Designing a minibinder for the putative HNH nuclease YajD

The target is the putative HNH nuclease YajD from Lentilactobacillus.

Target sequence: MIMHECSHVGCTELIPFNVRYCEKHKKQKAHEVIQSHKRNDKFWGFYQSQQWRKTRNAYMDGHPWCEECLRNGRHKLATSVDHIKPLKLCDENEQLSFDNLQSLCPSCHNYKTRQEQKSYINK

Starting binder: MVSDKEIEEFLEILDELSKEERDMTLQLGIRRFKKNPKLVKFVEKLLKTYGKGERKEYKRLIRKIAKNSKAFALMLGWAKQLKKHSEQ

Every structure and outcome here is a computer prediction, with nothing measured in a lab.

Would Met24→Leu, in the binder's second helix, be expected to raise or lower binding? Neither; it is predicted to leave binding about the same. Leucine, also nonpolar, rests against the target's Trp65 and His75 as methionine does. Some polar contacts disappear elsewhere, including the salt bridge from binder Arg32 to target Asp61, at little apparent cost. The starting design remains the current lead.

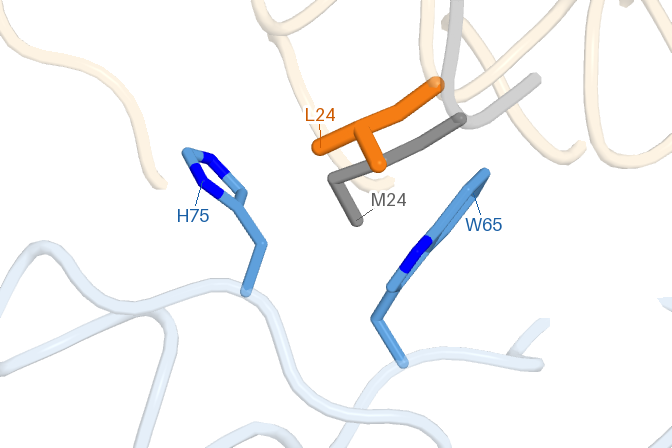
Met24→Leu beside the target's Trp65 and His75, with the old side chain gray, the new one orange and target residues blue. Throughout, dashed lines are the polar contacts of just the one model drawn; the text goes by what most predictions agree on, which may be fewer bonds.

What happens if we go with Arg32→Ser + Leu74→Val? Predicted binding gets weaker. From the binder's second and fifth helices, Arg32 pairs with the target's negatively charged Asp61 and Leu74 leans against it. Shorter, uncharged replacements may not reach it, but this candidate has no reliable pose, and the two effects cannot be separated. Neither substitution is kept.

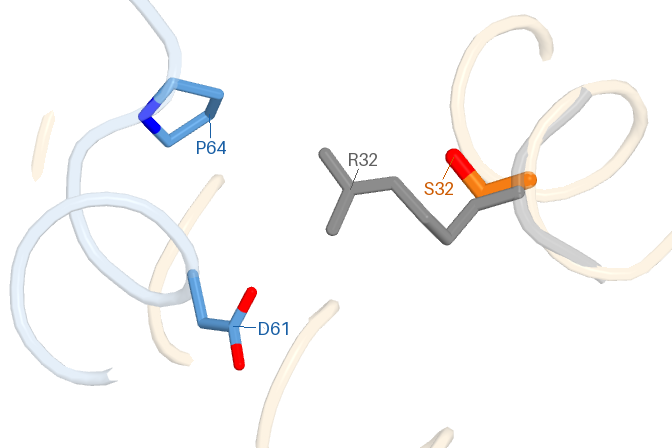
Arg32→Ser, with the target's Asp61 and Pro64.

True or false: with Arg31→Trp, the binder is no longer expected to bind as well as the current lead? False; it is predicted to bind about as well. Neither residue makes a lasting target contact from this spot in the second helix, so the large ring seems to add nothing. Arg31 stays.

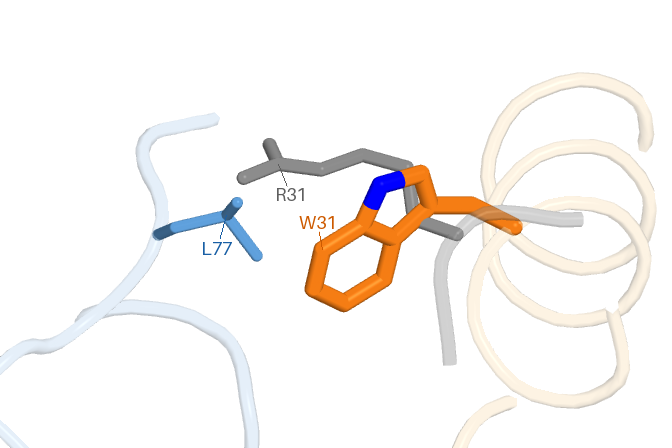
Arg31→Trp, with the target's Leu77.

Is binding up, down or flat after Lys35→Gly? Flat, by prediction. This binder loop position has no steady contact with the target before or after, which probably explains why removing the side chain matters so little. The current lead stands.

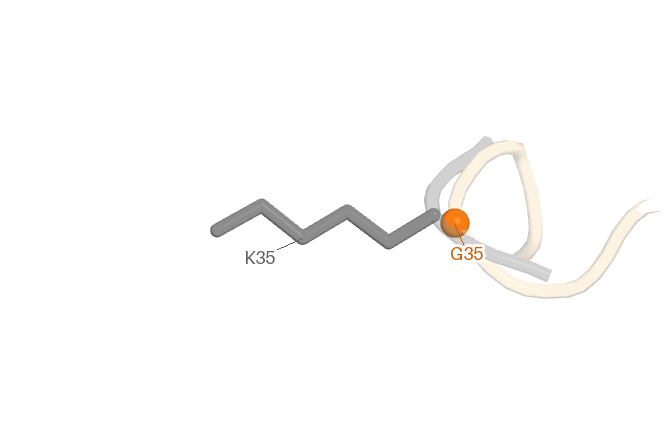
Lys35→Gly, with no target residue near enough to draw.

Is Gln88→Met predicted to raise or lower binding? Probably neither. The binder's last residue does not settle against the target as either polar glutamine or greasy methionine, and the substitution is left behind.

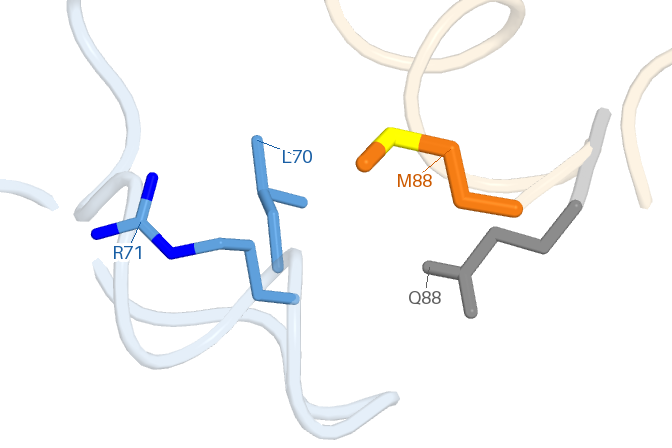
Gln88→Met, with the target's Leu70 and Arg71.

What does Thr25→Ile + Lys80→Glu do to binding? It is predicted to improve. In the binder's second helix, Thr25 only grazes the target's Trp65, whereas the larger, nonpolar isoleucine packs against it. Position 80, in the fifth helix, has no stable target contact with either charge. Binder Gln81 trades contacts with the target's His63 and Leu70 for hydrogen bonds to Trp65 and the Gly62 backbone, and binder Leu82 reaches target His75. Ile25 offers the more visible explanation, though neither substitution is tested alone. Both enter the current lead.

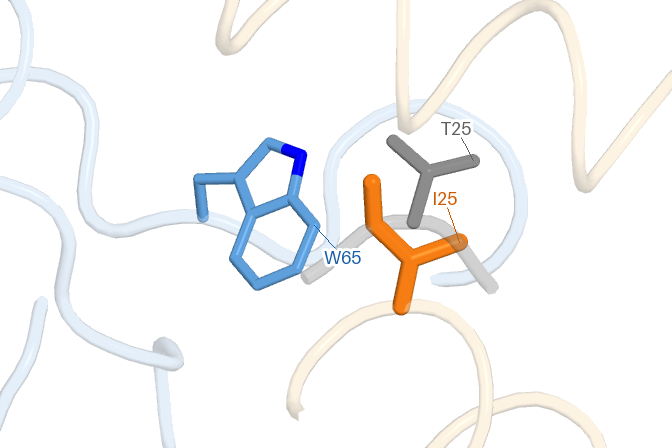
Thr25→Ile, with the target's Trp65.

True or false: Leu74→Asn + Leu82→Ile, both in the fifth helix, is expected to weaken binding? True, predicted binding is weaker. Polar Asn74 hardly reaches the target's Asp61, and Ile82 keeps the target's Trp65 but loses His75. The binder's Ile25 and Trp78 also stop packing against Trp65. Looser packing may be the cost, with either substitution potentially responsible, and both leucines stay.

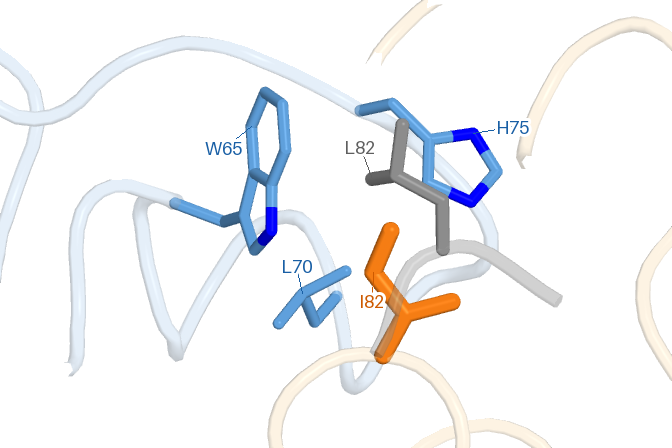
Leu82→Ile, with the target's Trp65, Leu70 and His75.

Does binding go up, go down or stay flat with Leu28→Ile? Down, as modelled. Leucine in the binder's second helix touches the target's Pro64 and Leu77; isoleucine keeps these and adds Trp65. The contacts do not explain the decline, and the candidate is dropped.

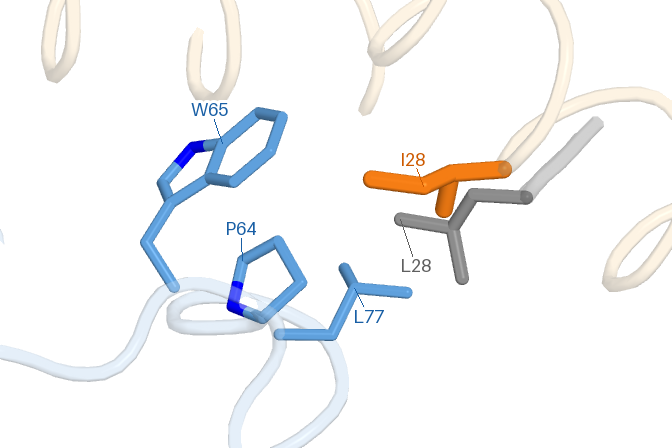
Leu28→Ile, with the target's Pro64, Trp65 and Leu77.

Relative to the current lead, would Leu74→His + Leu82→Phe be expected to raise or lower binding? Lower it sharply, most likely. Binder Leu74 lies against target Asp61, and binder Leu82 against target Trp65 and His75. With rigid rings in both places, no dependable pose emerges. Crowding is plausible, but this discarded pair cannot show where.

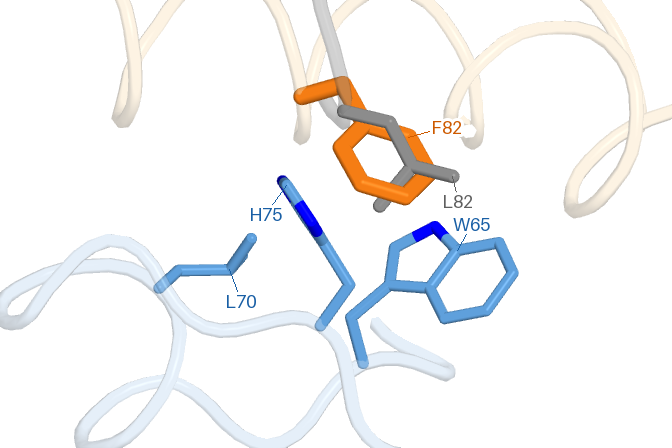
Leu82→Phe, with the target's Trp65, Leu70 and His75.

What happens to binding with His85→Ala? Nothing much; the prediction is roughly unchanged. Near the end of the binder's fifth helix, alanine still touches the target's Leu70, suggesting that the histidine ring is dispensable in this pose. With no gain, His85 is retained.

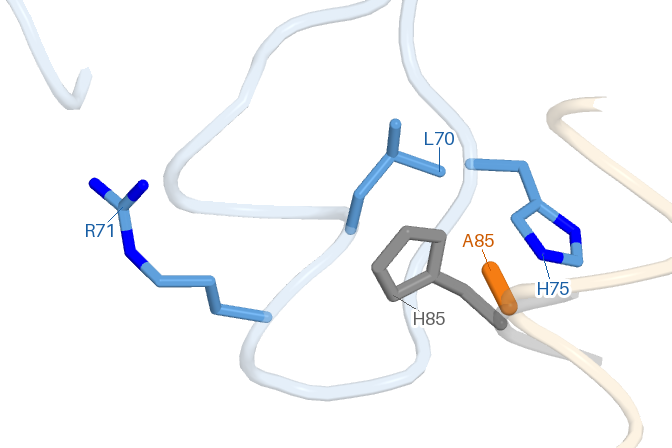
His85→Ala, with the target's Leu70, Arg71 and His75.

True or false: Leu28→Ala is expected to leave the binder less able to bind? False; it is predicted to bind far better. Alanine keeps the target's Pro64 but gives up Leu77. Binder Arg31 now packs against Leu77 and hydrogen-bonds to the target backbone at Pro64 and Ala78, while binder Trp78 loses a backbone hydrogen bond to target Trp65 and binder Leu82 leaves target His75. The small side chain seems to make room for Arg31, as leucine and isoleucine would not. This candidate becomes the current lead.

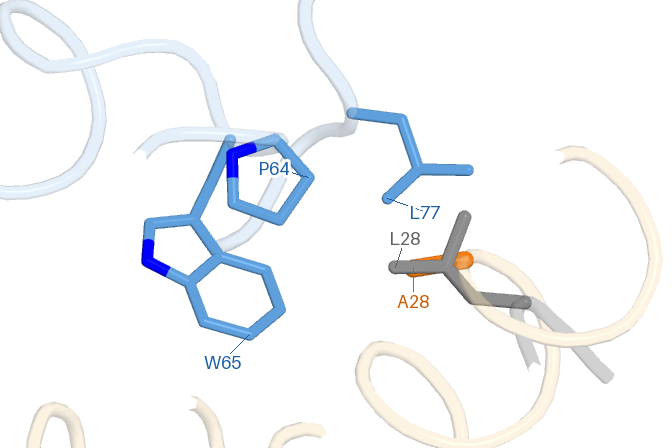
Leu28→Ala, with the target's Pro64, Trp65 and Leu77.

Up, down or flat after Glu21→Asp + Leu82→Lys? Far down, in the prediction. Glu21, in the binder's second helix, touches the target's His75, while Leu82 lies on the target's Trp65 and Leu70. The candidate has no trustworthy pose. A charge against those nonpolar side chains could be costly, but this result alone cannot assign blame. The pair is set aside.

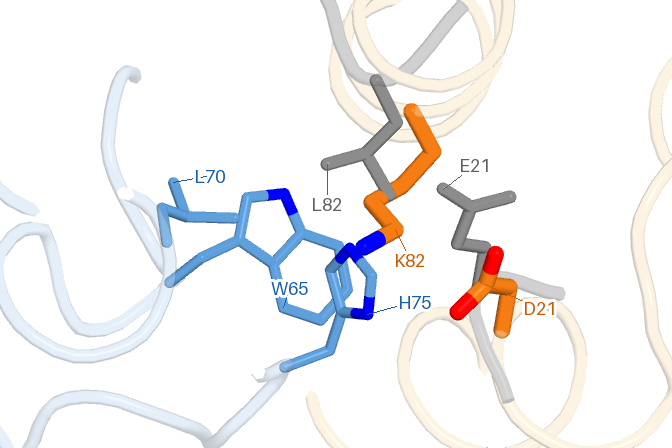
Glu21→Asp + Leu82→Lys, with the target's Trp65, Leu70 and His75.

Would Trp78→Tyr be expected to strengthen or weaken binding? Weaken it greatly, most likely. From the binder's fifth helix, tryptophan covers the target's Pro64 and Trp65 and hydrogen-bonds to the Asp61 backbone. Tyrosine keeps that packing, adds target Leu77 and bonds through its own backbone to Trp65, but the Asp61 bond is lost and the pose shifts. Tryptophan's broad ring and NH donor may together hold the binder in register, and it stays.

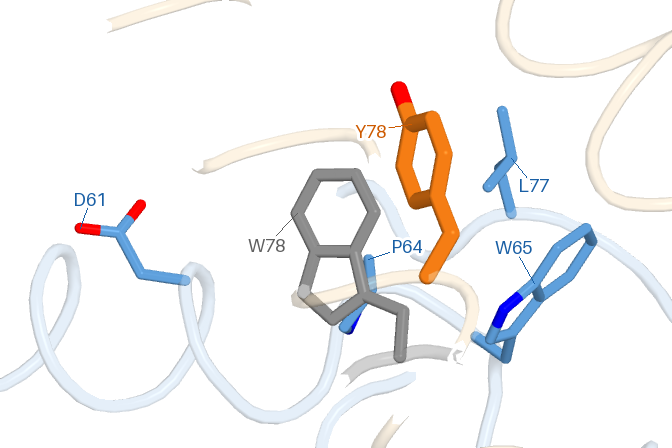
Trp78→Tyr, with the target's Asp61, Pro64, Trp65 and Leu77.

What if we apply Met24→Leu to the current lead? Predicted binding again hardly moves. Leucine keeps methionine's contacts with the target's Trp65, His75 and Lys76 and adds Leu77. Either nonpolar side chain appears to serve, and Met24 remains.

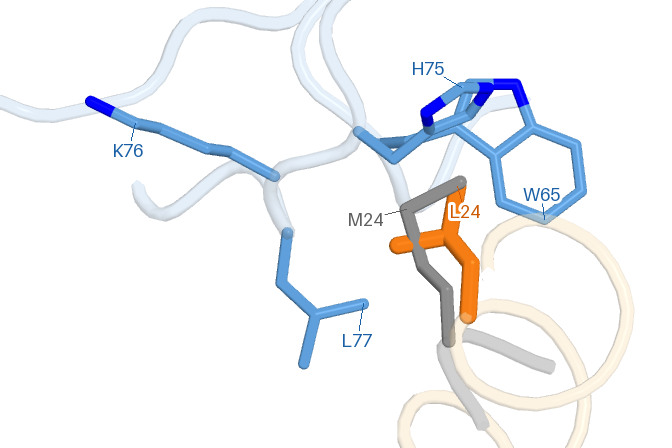
Met24→Leu, with the target's Trp65, His75, Lys76 and Leu77.

True or false: with Leu82→Met, the binder falls short of the current lead? True, it is expected to bind less well. Methionine still meets the target's Trp65 but exchanges Leu70 for His75. Being nonpolar is apparently not enough; leucine's branched shape may fit better than a flexible chain. Leucine is kept.

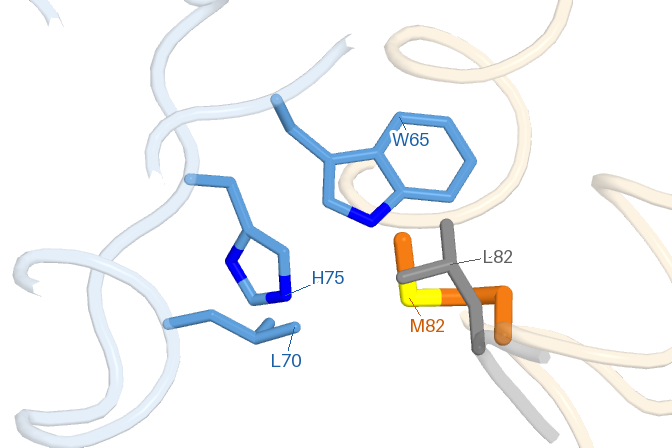
Leu82→Met, with the target's Trp65, Leu70 and His75.

Which way does binding move after Glu20→Gln + Leu82→Ala? Down, as computed. Position 20, in the binder's second helix, only brushes the target's His75 either way. Ala82 loses the target's Leu70 and scarcely reaches Trp65. Binder Glu21 also leaves His75, though binder Lys70 gains a salt bridge to target Asp61. Lost packing at 82 is the likelier cause, but it is not isolated. Neither substitution carries forward.

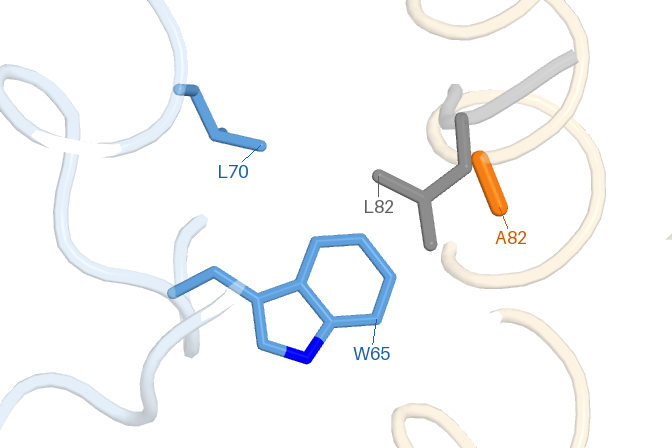
Leu82→Ala, with the target's Trp65 and Leu70.

Would Glu21→Asp on its own be predicted to raise or lower binding? Raise it, most likely. Glutamate merely touches the target's His75, while the shorter aspartate also hydrogen-bonds to it, perhaps because its carboxylate is better placed. Binder His85 gains a hydrogen bond to His75 and touches target Gly73, and binder Leu82 moves from target Leu70 to His75. The binder's Ala28 and Arg31 let go of target Pro64. Asp21 joins the current lead, and the result points to Lys82 as the problem in their earlier pairing.

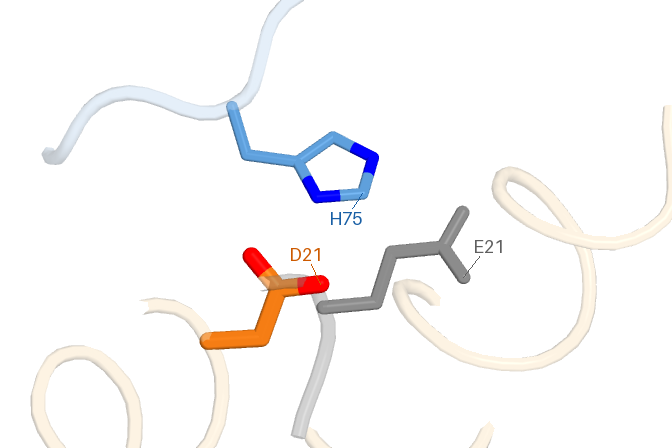
Glu21→Asp, with the target's His75.

What happens if we go with Leu82→Phe alone? Predicted binding gets much weaker. Phenylalanine keeps the target's Trp65 but swaps His75 for Leu70. Despite some new contacts elsewhere, binder Asp21 stops packing against His75, and Trp65 loses its packing with binder Ile25 and its hydrogen bond with binder Gln81. The ring may be too bulky for a spot that leucine fits, and it is not adopted.

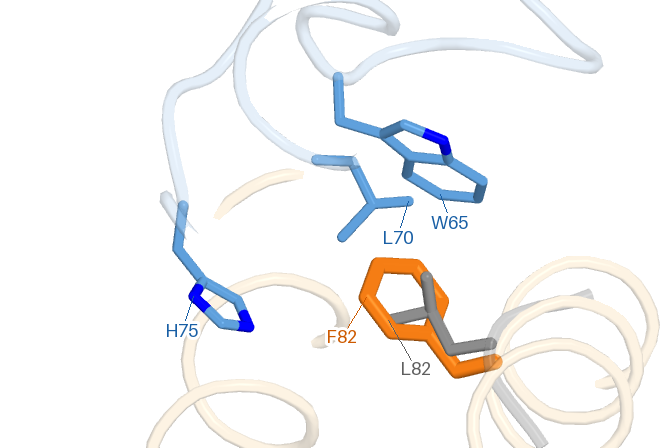
Leu82→Phe, with the old binder laid onto the new pose and the target's Trp65, Leu70 and His75 drawn.

The best design overall carries Glu21→Asp + Thr25→Ile + Leu28→Ala + Lys80→Glu. It has a confidently modelled interface and is predicted to bind far better than the starting design.

Final binder: MVSDKEIEEFLEILDELSKEDRDMILQAGIRRFKKNPKLVKFVEKLLKTYGKGERKEYKRLIRKIAKNSKAFALMLGWAEQLKKHSEQ

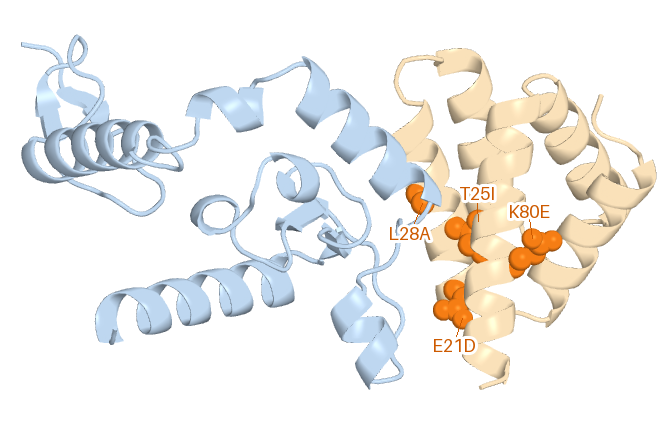
The whole final complex, with the target pale blue, the binder pale orange and side chains that differ from the start as orange spheres.

So what does this target want? The predictions favor two binder helices that surround the target's loop residues Trp65 and His75. Nonpolar side chains do much of that work: methionine or leucine at binder position 24, leucine at 82, and isoleucine at 25, whose gain came together with Glu80. Binder Trp78 covers target Pro64 and Trp65 while bonding to the Asp61 backbone.

Polar contacts frame this patch. The predictions favor aspartate at binder position 21 for target His75, which binder His85 also engages, and a small residue at 28, which seems to let binder Arg31 reach target Leu77 and the Ala78 backbone. Binder Gln81 bonds to target Trp65 and the Gly62 backbone. The binder's Arg32 and Leu74 meet target Asp61 and look worth keeping, though they were changed only in pairs.

The predictions disfavor bulk at binder position 28, tyrosine at 78, and methionine, phenylalanine and probably lysine at 82, where isoleucine and alanine also fared worse in paired substitutions. The changes tried at 35 and 88, which make no steady target contact, offer no predicted gain.